# Side-chain replacements in a minibinder for a DUF1573 domain

The binder covered a surface of strands and loops on a DUF1573 domain-containing protein from Cytophagia, where hydrophobic side chains lay among polar and charged ones. All structures and effects on binding were computed, and none was tested experimentally.

Target sequence: MKYFVAICFLCLLSCTNKQKEARNSTEESIPMELRPSVEKHPVMKFDQPSVYLGKITEGDSISYTFHFKNEGNLPLKILTVNASCGCTTPKWSKELVQPGKKGFIKVSFDSKGKEGKVQKTVTAYANTMPSDNMVAFKVEIERKK

Starting sequence of the 83-residue helical binder: GEKEKRKRALKMLEKYLDKAEENEENEEMSEEEKEILEELLKMIEELSEDNKLEIYLMIYLFRQRPELRKQIRRELREFLKNQ

Structure prediction before any mutation:
């Protein structure tokens, strides 16, 4: 894998090979088979990366589970999942998702103090290329009587 | 057991990340940073594949995604608090 070459390429005037291009990288200490590369990496393929959850009443909570398949050639590890403001802590597949197997990301949304059409994004950070994997849901919040 | 090995490795990872960030402007690792990394790598070798990937992914993203550093540190602290 030659991917970090692009980062080094941004050092445009490197006539000196010592200071600007010299990298004392701990990356060499990480086994190559555990680092994603262009040829070998997991792929988080969601069956529905964007979903409309319908209408709910203000004050309700709603949850949804995004399902994905690892269509890549390495085991897939989700490190963490970020959800935009208003979501509770996401839950996700904690065990490795082997090539060809399925995993999940579950999110919950609390509509208290909100109304109208809302879209929320969820980003899973994994050993994929790129590392961020985004999904989204939309919900319409009706006024409480 | 595996849970205890993981906890020790995560404590060493936190030390490593602290030193790596302190020395980020230097192109060479300090001797202390090298020693911590060496010990961390030995601990990682004793872990399950899942836990090896977890720690390597934390190191990788910590370096490649500066915007994630606060979140990675927060998650490390939570792991180390929880038994």
């Amino acid at each position: 894998m030659k991917y970090f070459v692009a980062i080094c390429f941004l050092c445009l005037l490197s006539c000196t090979n010592k200071q600007k291009e010299a990298r004392n990288s701990t990356e060499e200490s990480i086994p190559m088979e555990l680092r994603p590369s262009v040829e070998k990496h997991p792929v988080m393929k969601f069956d529905q990366p964007s979903v409309y959850l319908g209408k709910i009443t203000e004050g309700d909570s709603i949850s949804y589970t995004f399902h994905f398949k690892n269509e890549g050639n390495l085991p897939l590890k989700i490190l963490t999942v970020n959800a935009s403001c208003g979501c509770t802590t996401p839950k996700w597949s904690k065990e490795l998702v082997q090539p060809g197997k399925k995993g999940f990301i579950k999110v919950s949304f609390d509509s208290k103090g909100k109304e109208g059409k809302v879209q929320k994004t969820v980003t899973a950070y994994a050993n994929t290329m790129p590392s961020d994997n985004m999904v989204a849901f939309k919900v319409e919040i009706e006024r409480k009587k | 057991g595996e849970k205890e090995k993981r906890k020790r490795a995560l404590k060493m990872l936190e030390k490593y990340l602290d030193k790596a960030e302190e020395n980020e402007e230097n192109e060479e690792m300090s001797e202390e940073e090298k020693e911590i990394l060496e010990e961390l790598l030995k601990m990682i070798e004793e872990l399950s594949e899942d836990n090896k990937l977890e720690i390597y992914l934390m190191i990788y993203l910590f370096r490649q995604r500066p915007e994630l550093r606060k979140q990675i540190r927060r998650e490390l602290r939570e792991f180390l608090k929880n038994q």

Every replacement was made in the binder, and each design was compared with the parent sequence, the best one found up to that point. The parent changed only where stated.

## I55L

There was reason to expect that I55L would leave binding about the same. Neither isoleucine nor leucine made lasting contact with the target from this position in helix 3.

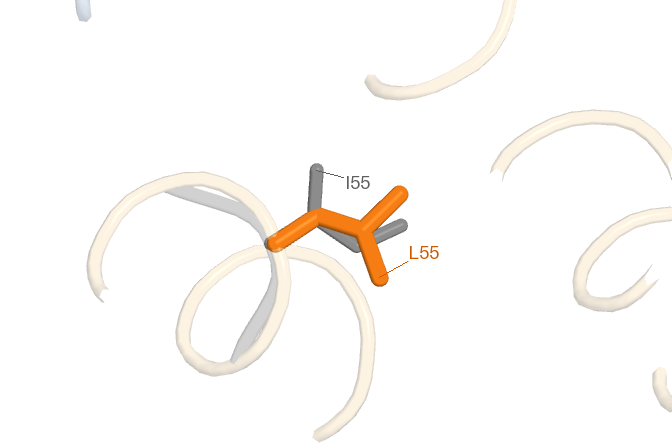
I55L, with no target residue near enough to draw; close-ups show old side chains gray, new ones orange and target residues blue. Throughout, dashed lines are the polar contacts of just the one model drawn; a bond that most other predictions lack is treated as absent in the text.

## M29F

Compared with the parent sequence, M29F showed little change in predicted affinity. In a binder loop, Met29 had rested against target Thr26, whereas phenylalanine met Lys18, Gln19 and Ala22, an apparently even exchange.

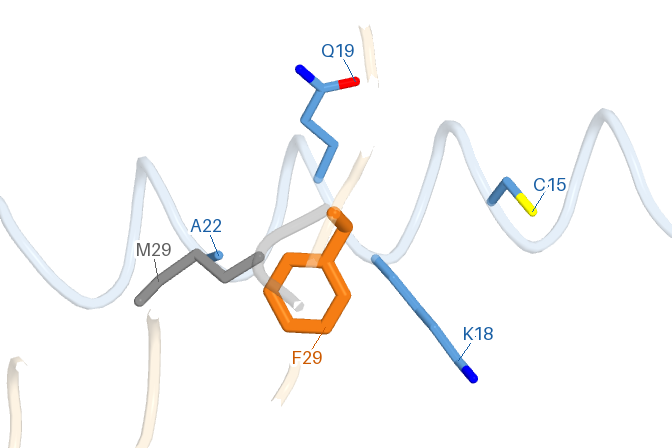
M29F, old binder superimposed, with target Cys15, Lys18, Gln19 and Ala22.

## D50T

D50T appeared detrimental to modeled binding. Asp50, in helix 3, had formed a salt bridge with target Lys77 and touched Leu96. Neutral threonine kept only the Leu96 contact, so losing the polar link to the lysine probably explained the decline.

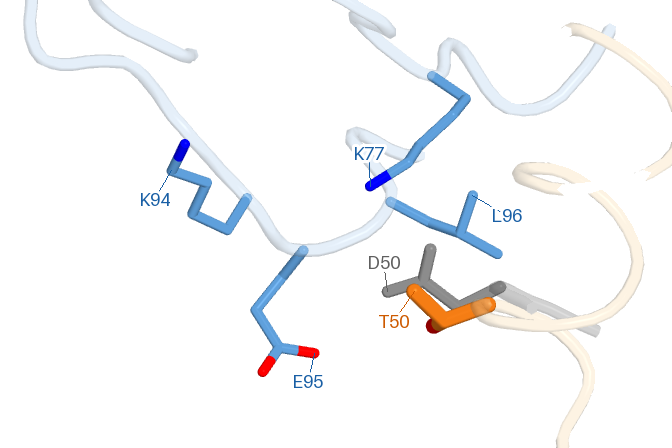
D50T with target Lys77, Glu95 and Leu96.

## L57I

The prediction for L57I was a setback. Leu57, in helix 3, had fitted against target Leu79, Ala126 and Asn127; isoleucine reached Lys77 and Asn127. Its branch close to the backbone may have suited this site poorly, and the binder's Asp50 also lost its salt bridge, although Glu54 gained one.

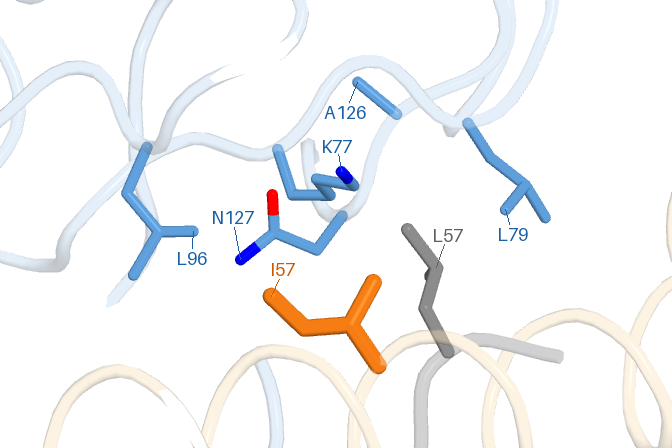
L57I with target Lys77, Leu79, Ala126 and Asn127.

## L53E

L53E was expected to weaken binding. Leu53, in helix 3, had lain against target Lys77, while glutamate hydrogen-bonded to Asn127 instead. That bond probably did not repay the cost of removing water from a charged group in a partly hydrophobic site.

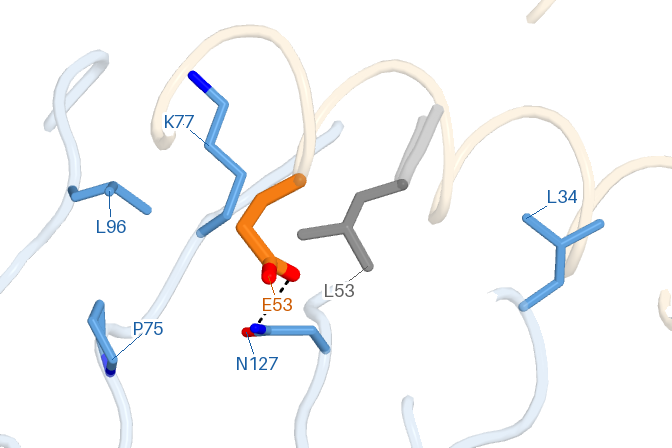
L53E with target Leu34, Lys77, Leu96 and Asn127.

## L68Y

The binder carrying L68Y showed a large loss of predicted affinity. Both residues touched target Tyr125 from helix 4, but the binder's Asp50 lost its salt bridge and Arg63 its hydrogen bond to target Thr26. The larger ring may have disturbed the overall fit.

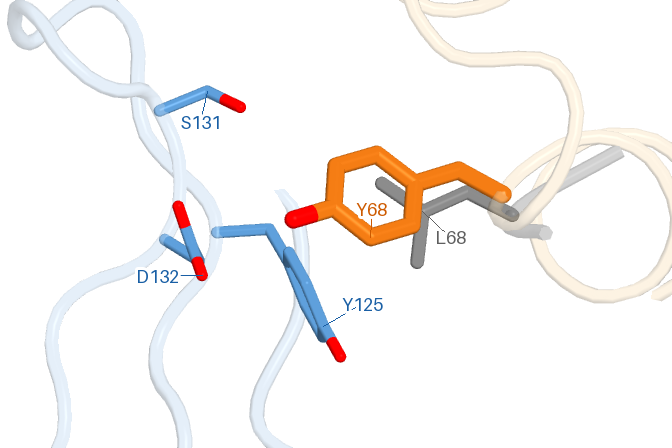
L68Y, old binder superimposed, with target Tyr125, Ser131 and Asp132.

## E27T

E27T appeared inconsequential for computed binding. The binder's loop residue Glu27 had only grazed target Ala22 and Arg23, and threonine's contact with Gln19 brought no net advantage.

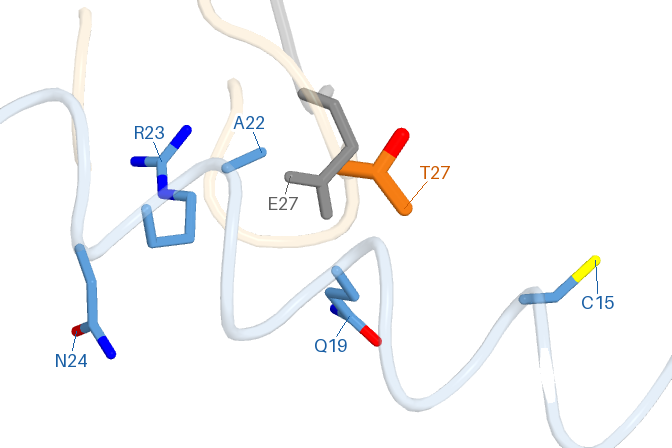
E27T with target Gln19, Ala22 and Arg23.

## E28L, Y56K and Q71N

Together, E28L, Y56K and Q71N were predicted to be neutral. Loop position 28 stayed free of the target. In helix 3, Lys56 kept tyrosine's contact with target Leu34 but lost Ile30 and Pro31. In helix 4, the shorter Asn71 kept the hydrogen bond to target Asn82 but lost Thr80. The binder shifted, bringing its Met29 and Leu37 against target Pro31, which perhaps compensated.

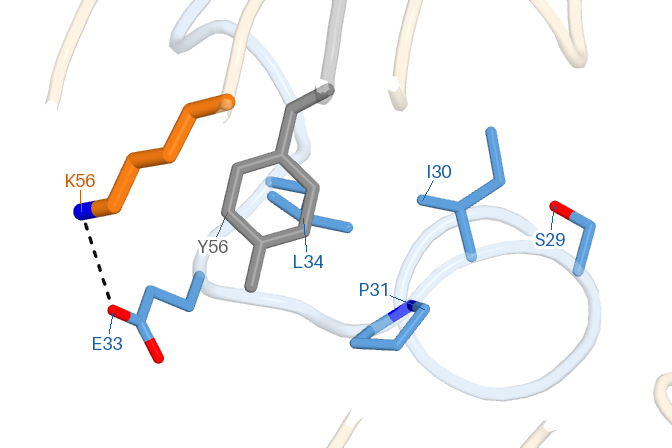
Y56K with target Ile30, Pro31 and Leu34.

## L53I

There was reason to expect stronger binding from L53I. Isoleucine retained leucine's contact with target Lys77 and added Leu34 and Leu96, suggesting that its shape filled this hydrophobic site better. This design became the parent sequence.

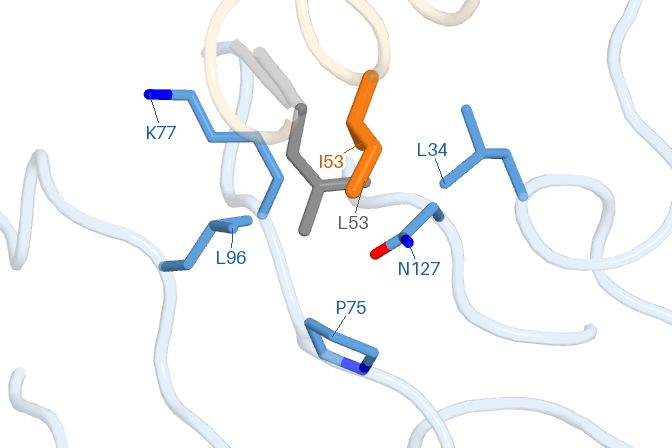
L53I with target Leu34, Lys77 and Leu96.

## D50S

Relative to the new parent, D50S showed essentially unchanged predicted affinity. Serine still touched target Leu96 and exchanged the salt bridge to Lys77 for a hydrogen bond. Threonine, tried in the earlier parent, had made no such bond, so a polar link may have mattered more than charge.

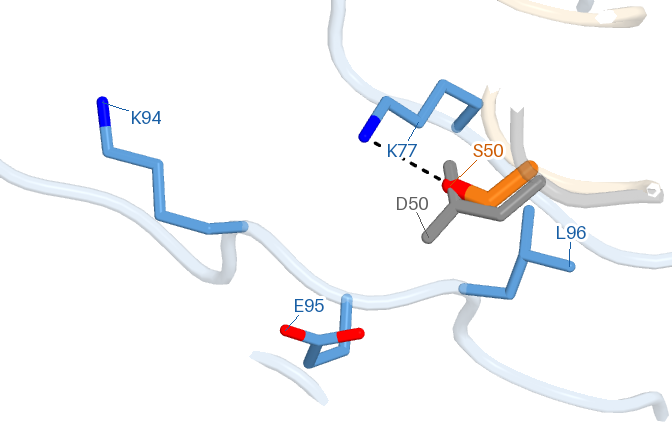
D50S with target Lys77, Glu95 and Leu96.

## N26Q

N26Q appeared to matter little for modeled binding. Asn26, in helix 1, had made a backbone hydrogen bond with target Arg23. Glutamine held no lasting contact, suggesting that the bond was dispensable.

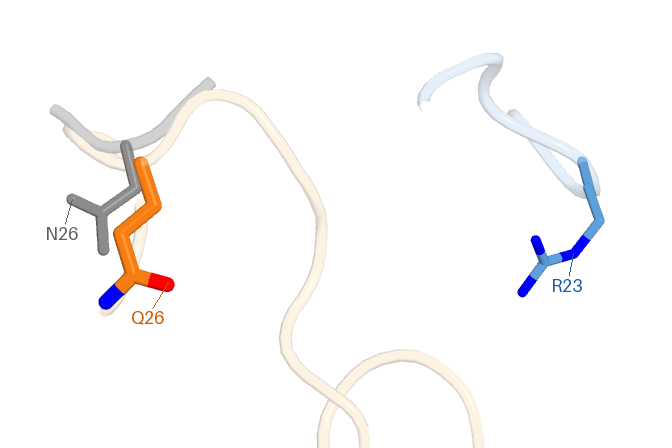
N26Q with target Arg23.

## E75K

The computed result for E75K was an improvement. Glu75, in helix 4, had hydrogen-bonded to target Thr80, whereas lysine merely brushed Leu79 and Trp92. The binder's Arg65 settled against target Asp132, but the contacts did not clearly explain the gain. E75K joined L53I in the parent sequence.

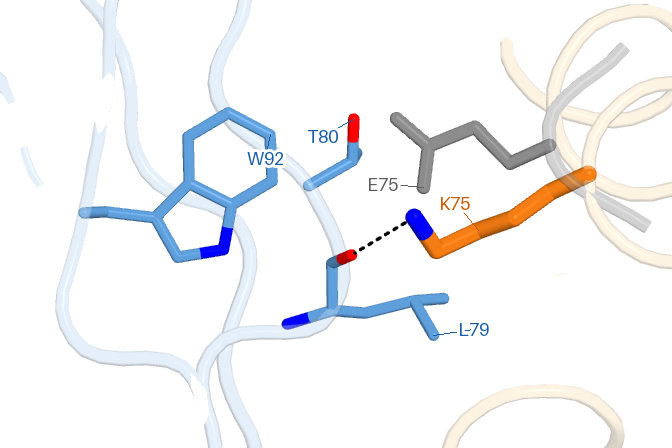
E75K with target Leu79, Thr80 and Trp92.

## D50E, L61M and R63K

Combining D50E, L61M and R63K in helix 3 was expected to make binding much weaker. Glu50 preserved the salt bridge to target Lys77, and Met61 added Tyr125 and Ser131 to leucine's contact with Leu79. Lys63, however, lost arginine's hydrogen bond to target Thr26 and salt bridge to target Glu27. The blame could not be assigned to any one replacement.

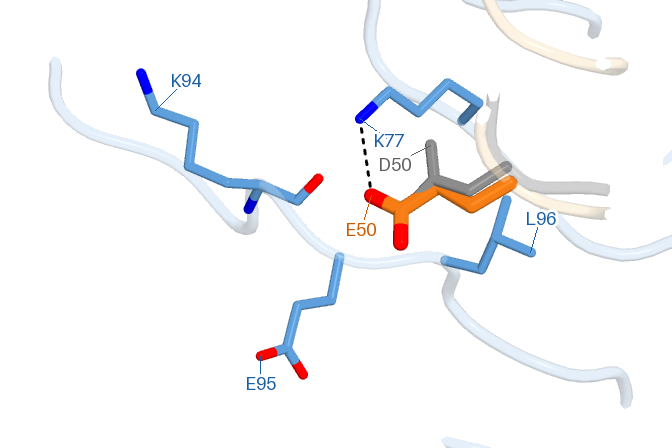
D50E with target Lys77, Glu95 and Leu96.

## I53K

Against the parent sequence, I53K showed a severe loss of predicted affinity. Ile53 had nestled among target Leu34, Pro75, Lys77 and Leu96; with lysine, no reliable bound arrangement emerged. As with glutamate, a charge was probably unwelcome here, and this one may also have been repelled by Lys77.

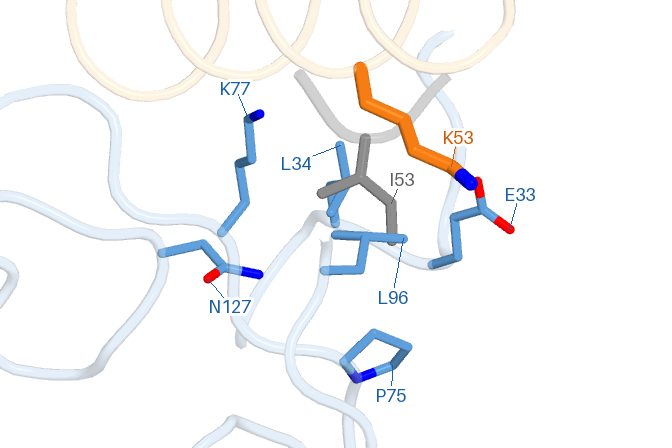
I53K with target Leu34, Pro75, Lys77 and Leu96.

## E54G

E54G appeared harmful to modeled binding. Glu54, in helix 3, had leaned on target Lys77, which glycine scarcely reached, and the binder's Leu57 lost contact with that lysine too. Glycine's flexibility may also have destabilized the helix.

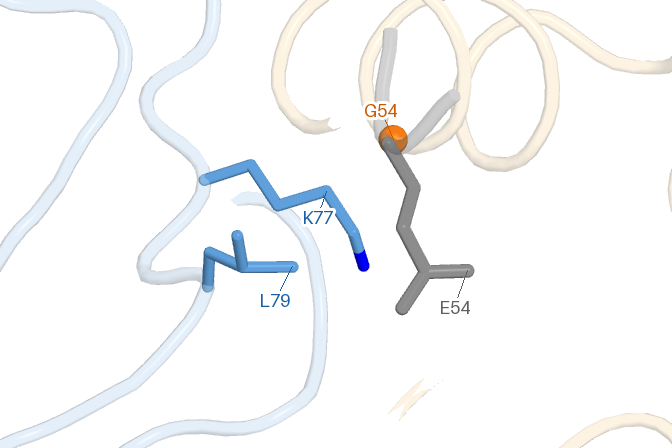
E54G with target Lys77 and Leu79.

## M29N, Y56M and Q71L

M29N, Y56M and Q71L amounted to a predicted improvement. Position 29 had no lasting contact before or after, and Met56 kept target Leu34 while giving up Ile30 and Pro31. Leu71 traded glutamine's hydrogen bonds to target Thr80 and Asn82 for nonpolar contact with Thr80 and Tyr125. The binder also shifted, bringing its Leu41 against target Pro31. No single replacement could be credited, and all three entered the parent sequence.

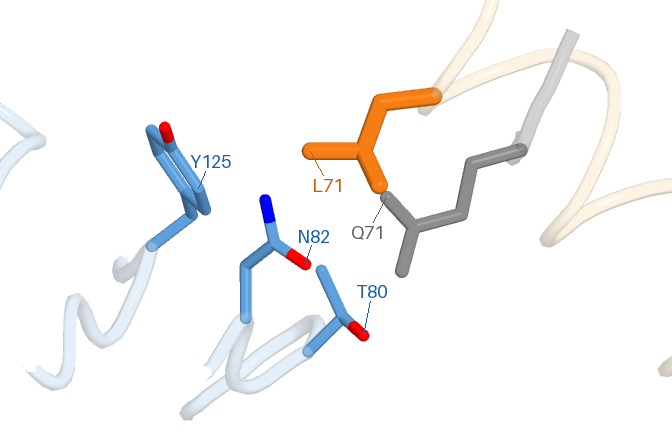
Q71L with target Thr80, Asn82 and Tyr125.

## L41V

L41V was expected to make binding neither stronger nor weaker. The binder moved, and the shorter valine in helix 2 lost leucine's contact with target Pro31, which apparently contributed little.

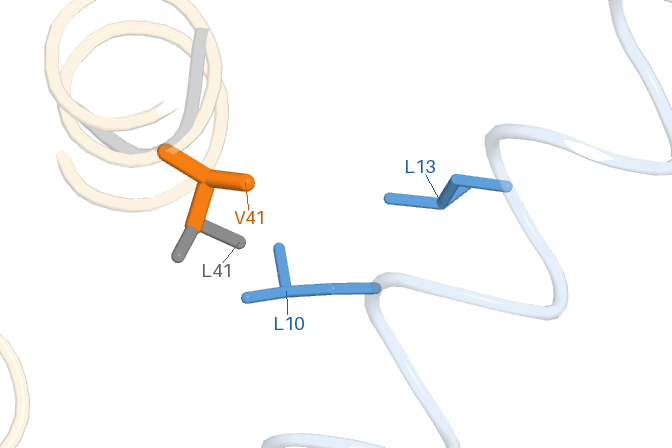
L41V, old binder superimposed, with target Leu10 and Leu13.

## L41S, I53N and E54W

The binder carrying L41S, I53N and E54W showed far lower predicted affinity. Ser41 lost target Pro31, and Asn53 touched Leu34 in place of Lys77, Leu96 and Asn127. Trp54 lay against target Leu79 and hydrogen-bonded to its backbone, but the binder shifted and neither position 50 nor 54 retained its salt bridge to Lys77. Polarity at position 53 was a plausible contributor, though it was not isolated.

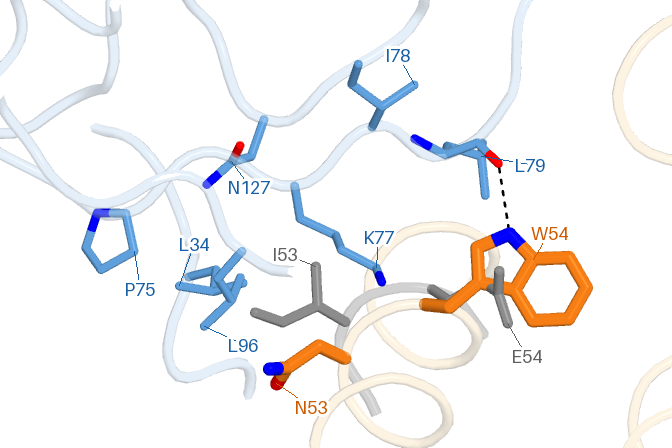
I53N and E54W with target Leu34, Lys77, Leu79, Leu96 and Asn127.

## L37V, E49K and L71A

L37V, E49K and L71A together appeared highly detrimental to modeled binding. In the parent, Leu37 of helix 2 had touched target Pro31, Glu49 of helix 3 had touched Leu96, and Leu71 had covered Thr80 and Tyr125. No dependable complex was obtained, so the effects of shortening the leucines and reversing the charge could not be separated.

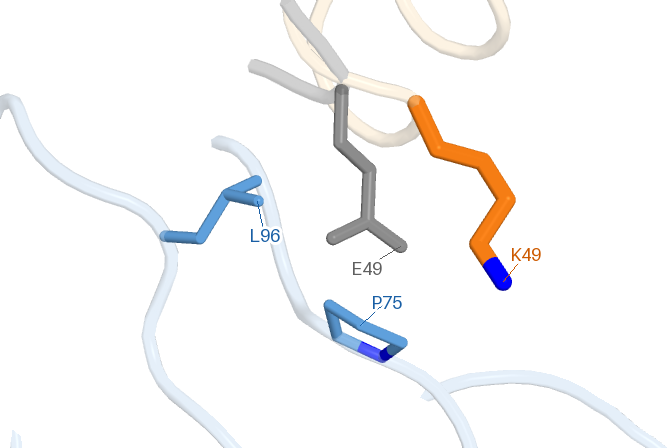
E49K, superimposed on the parent's position, with target Pro75 and Leu96.

## The resulting binder

The best design carried M29N, L53I, Y56M, Q71L and E75K. It was predicted to bind far better than the starting sequence, and its interface was modeled with confidence.

Final sequence: GEKEKRKRALKMLEKYLDKAEENEENEENSEEEKEILEELLKMIEELSEDNKIEIMLMIYLFRQRPELRKLIRRKLREFLKNQ

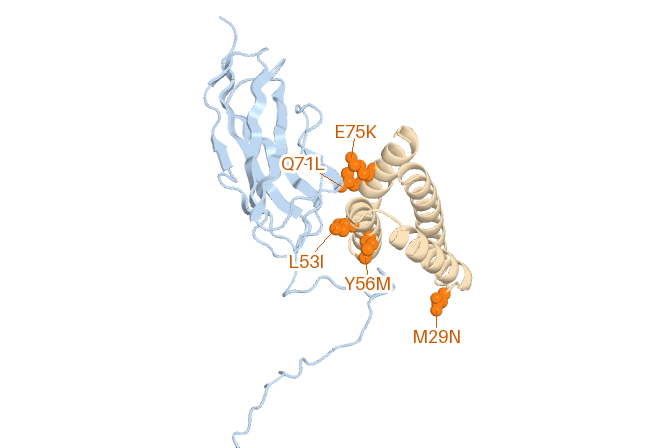
The final complex, with the target pale blue, the binder pale orange and replaced side chains as orange spheres.

## What the predictions favored

Helices 3 and 4 carried most of the interface. In helix 3, the predictions favored isoleucine at position 53, against target Lys77, Leu96 and Asn127, and leucine at 57, against Leu79, Ala126 and Asn127. Target Lys77 was well served by aspartate or a hydrogen-bonding serine at binder position 50, together with glutamate at 54.

In helix 4, leucine was preferred to tyrosine at position 68, beside target Tyr125, and lysine to glutamate at 75. Leu71 and Met56 offered nonpolar contacts but were supported only as part of a group. The binder's Arg65, bonded to target Ser131 and Asp132, was never varied.

Binder positions 26, 27, 29, 41 and 55 tolerated the single replacements tried. The predictions argued against either charge at position 53, threonine at 50, glycine at 54, isoleucine at 57 and tyrosine at 68.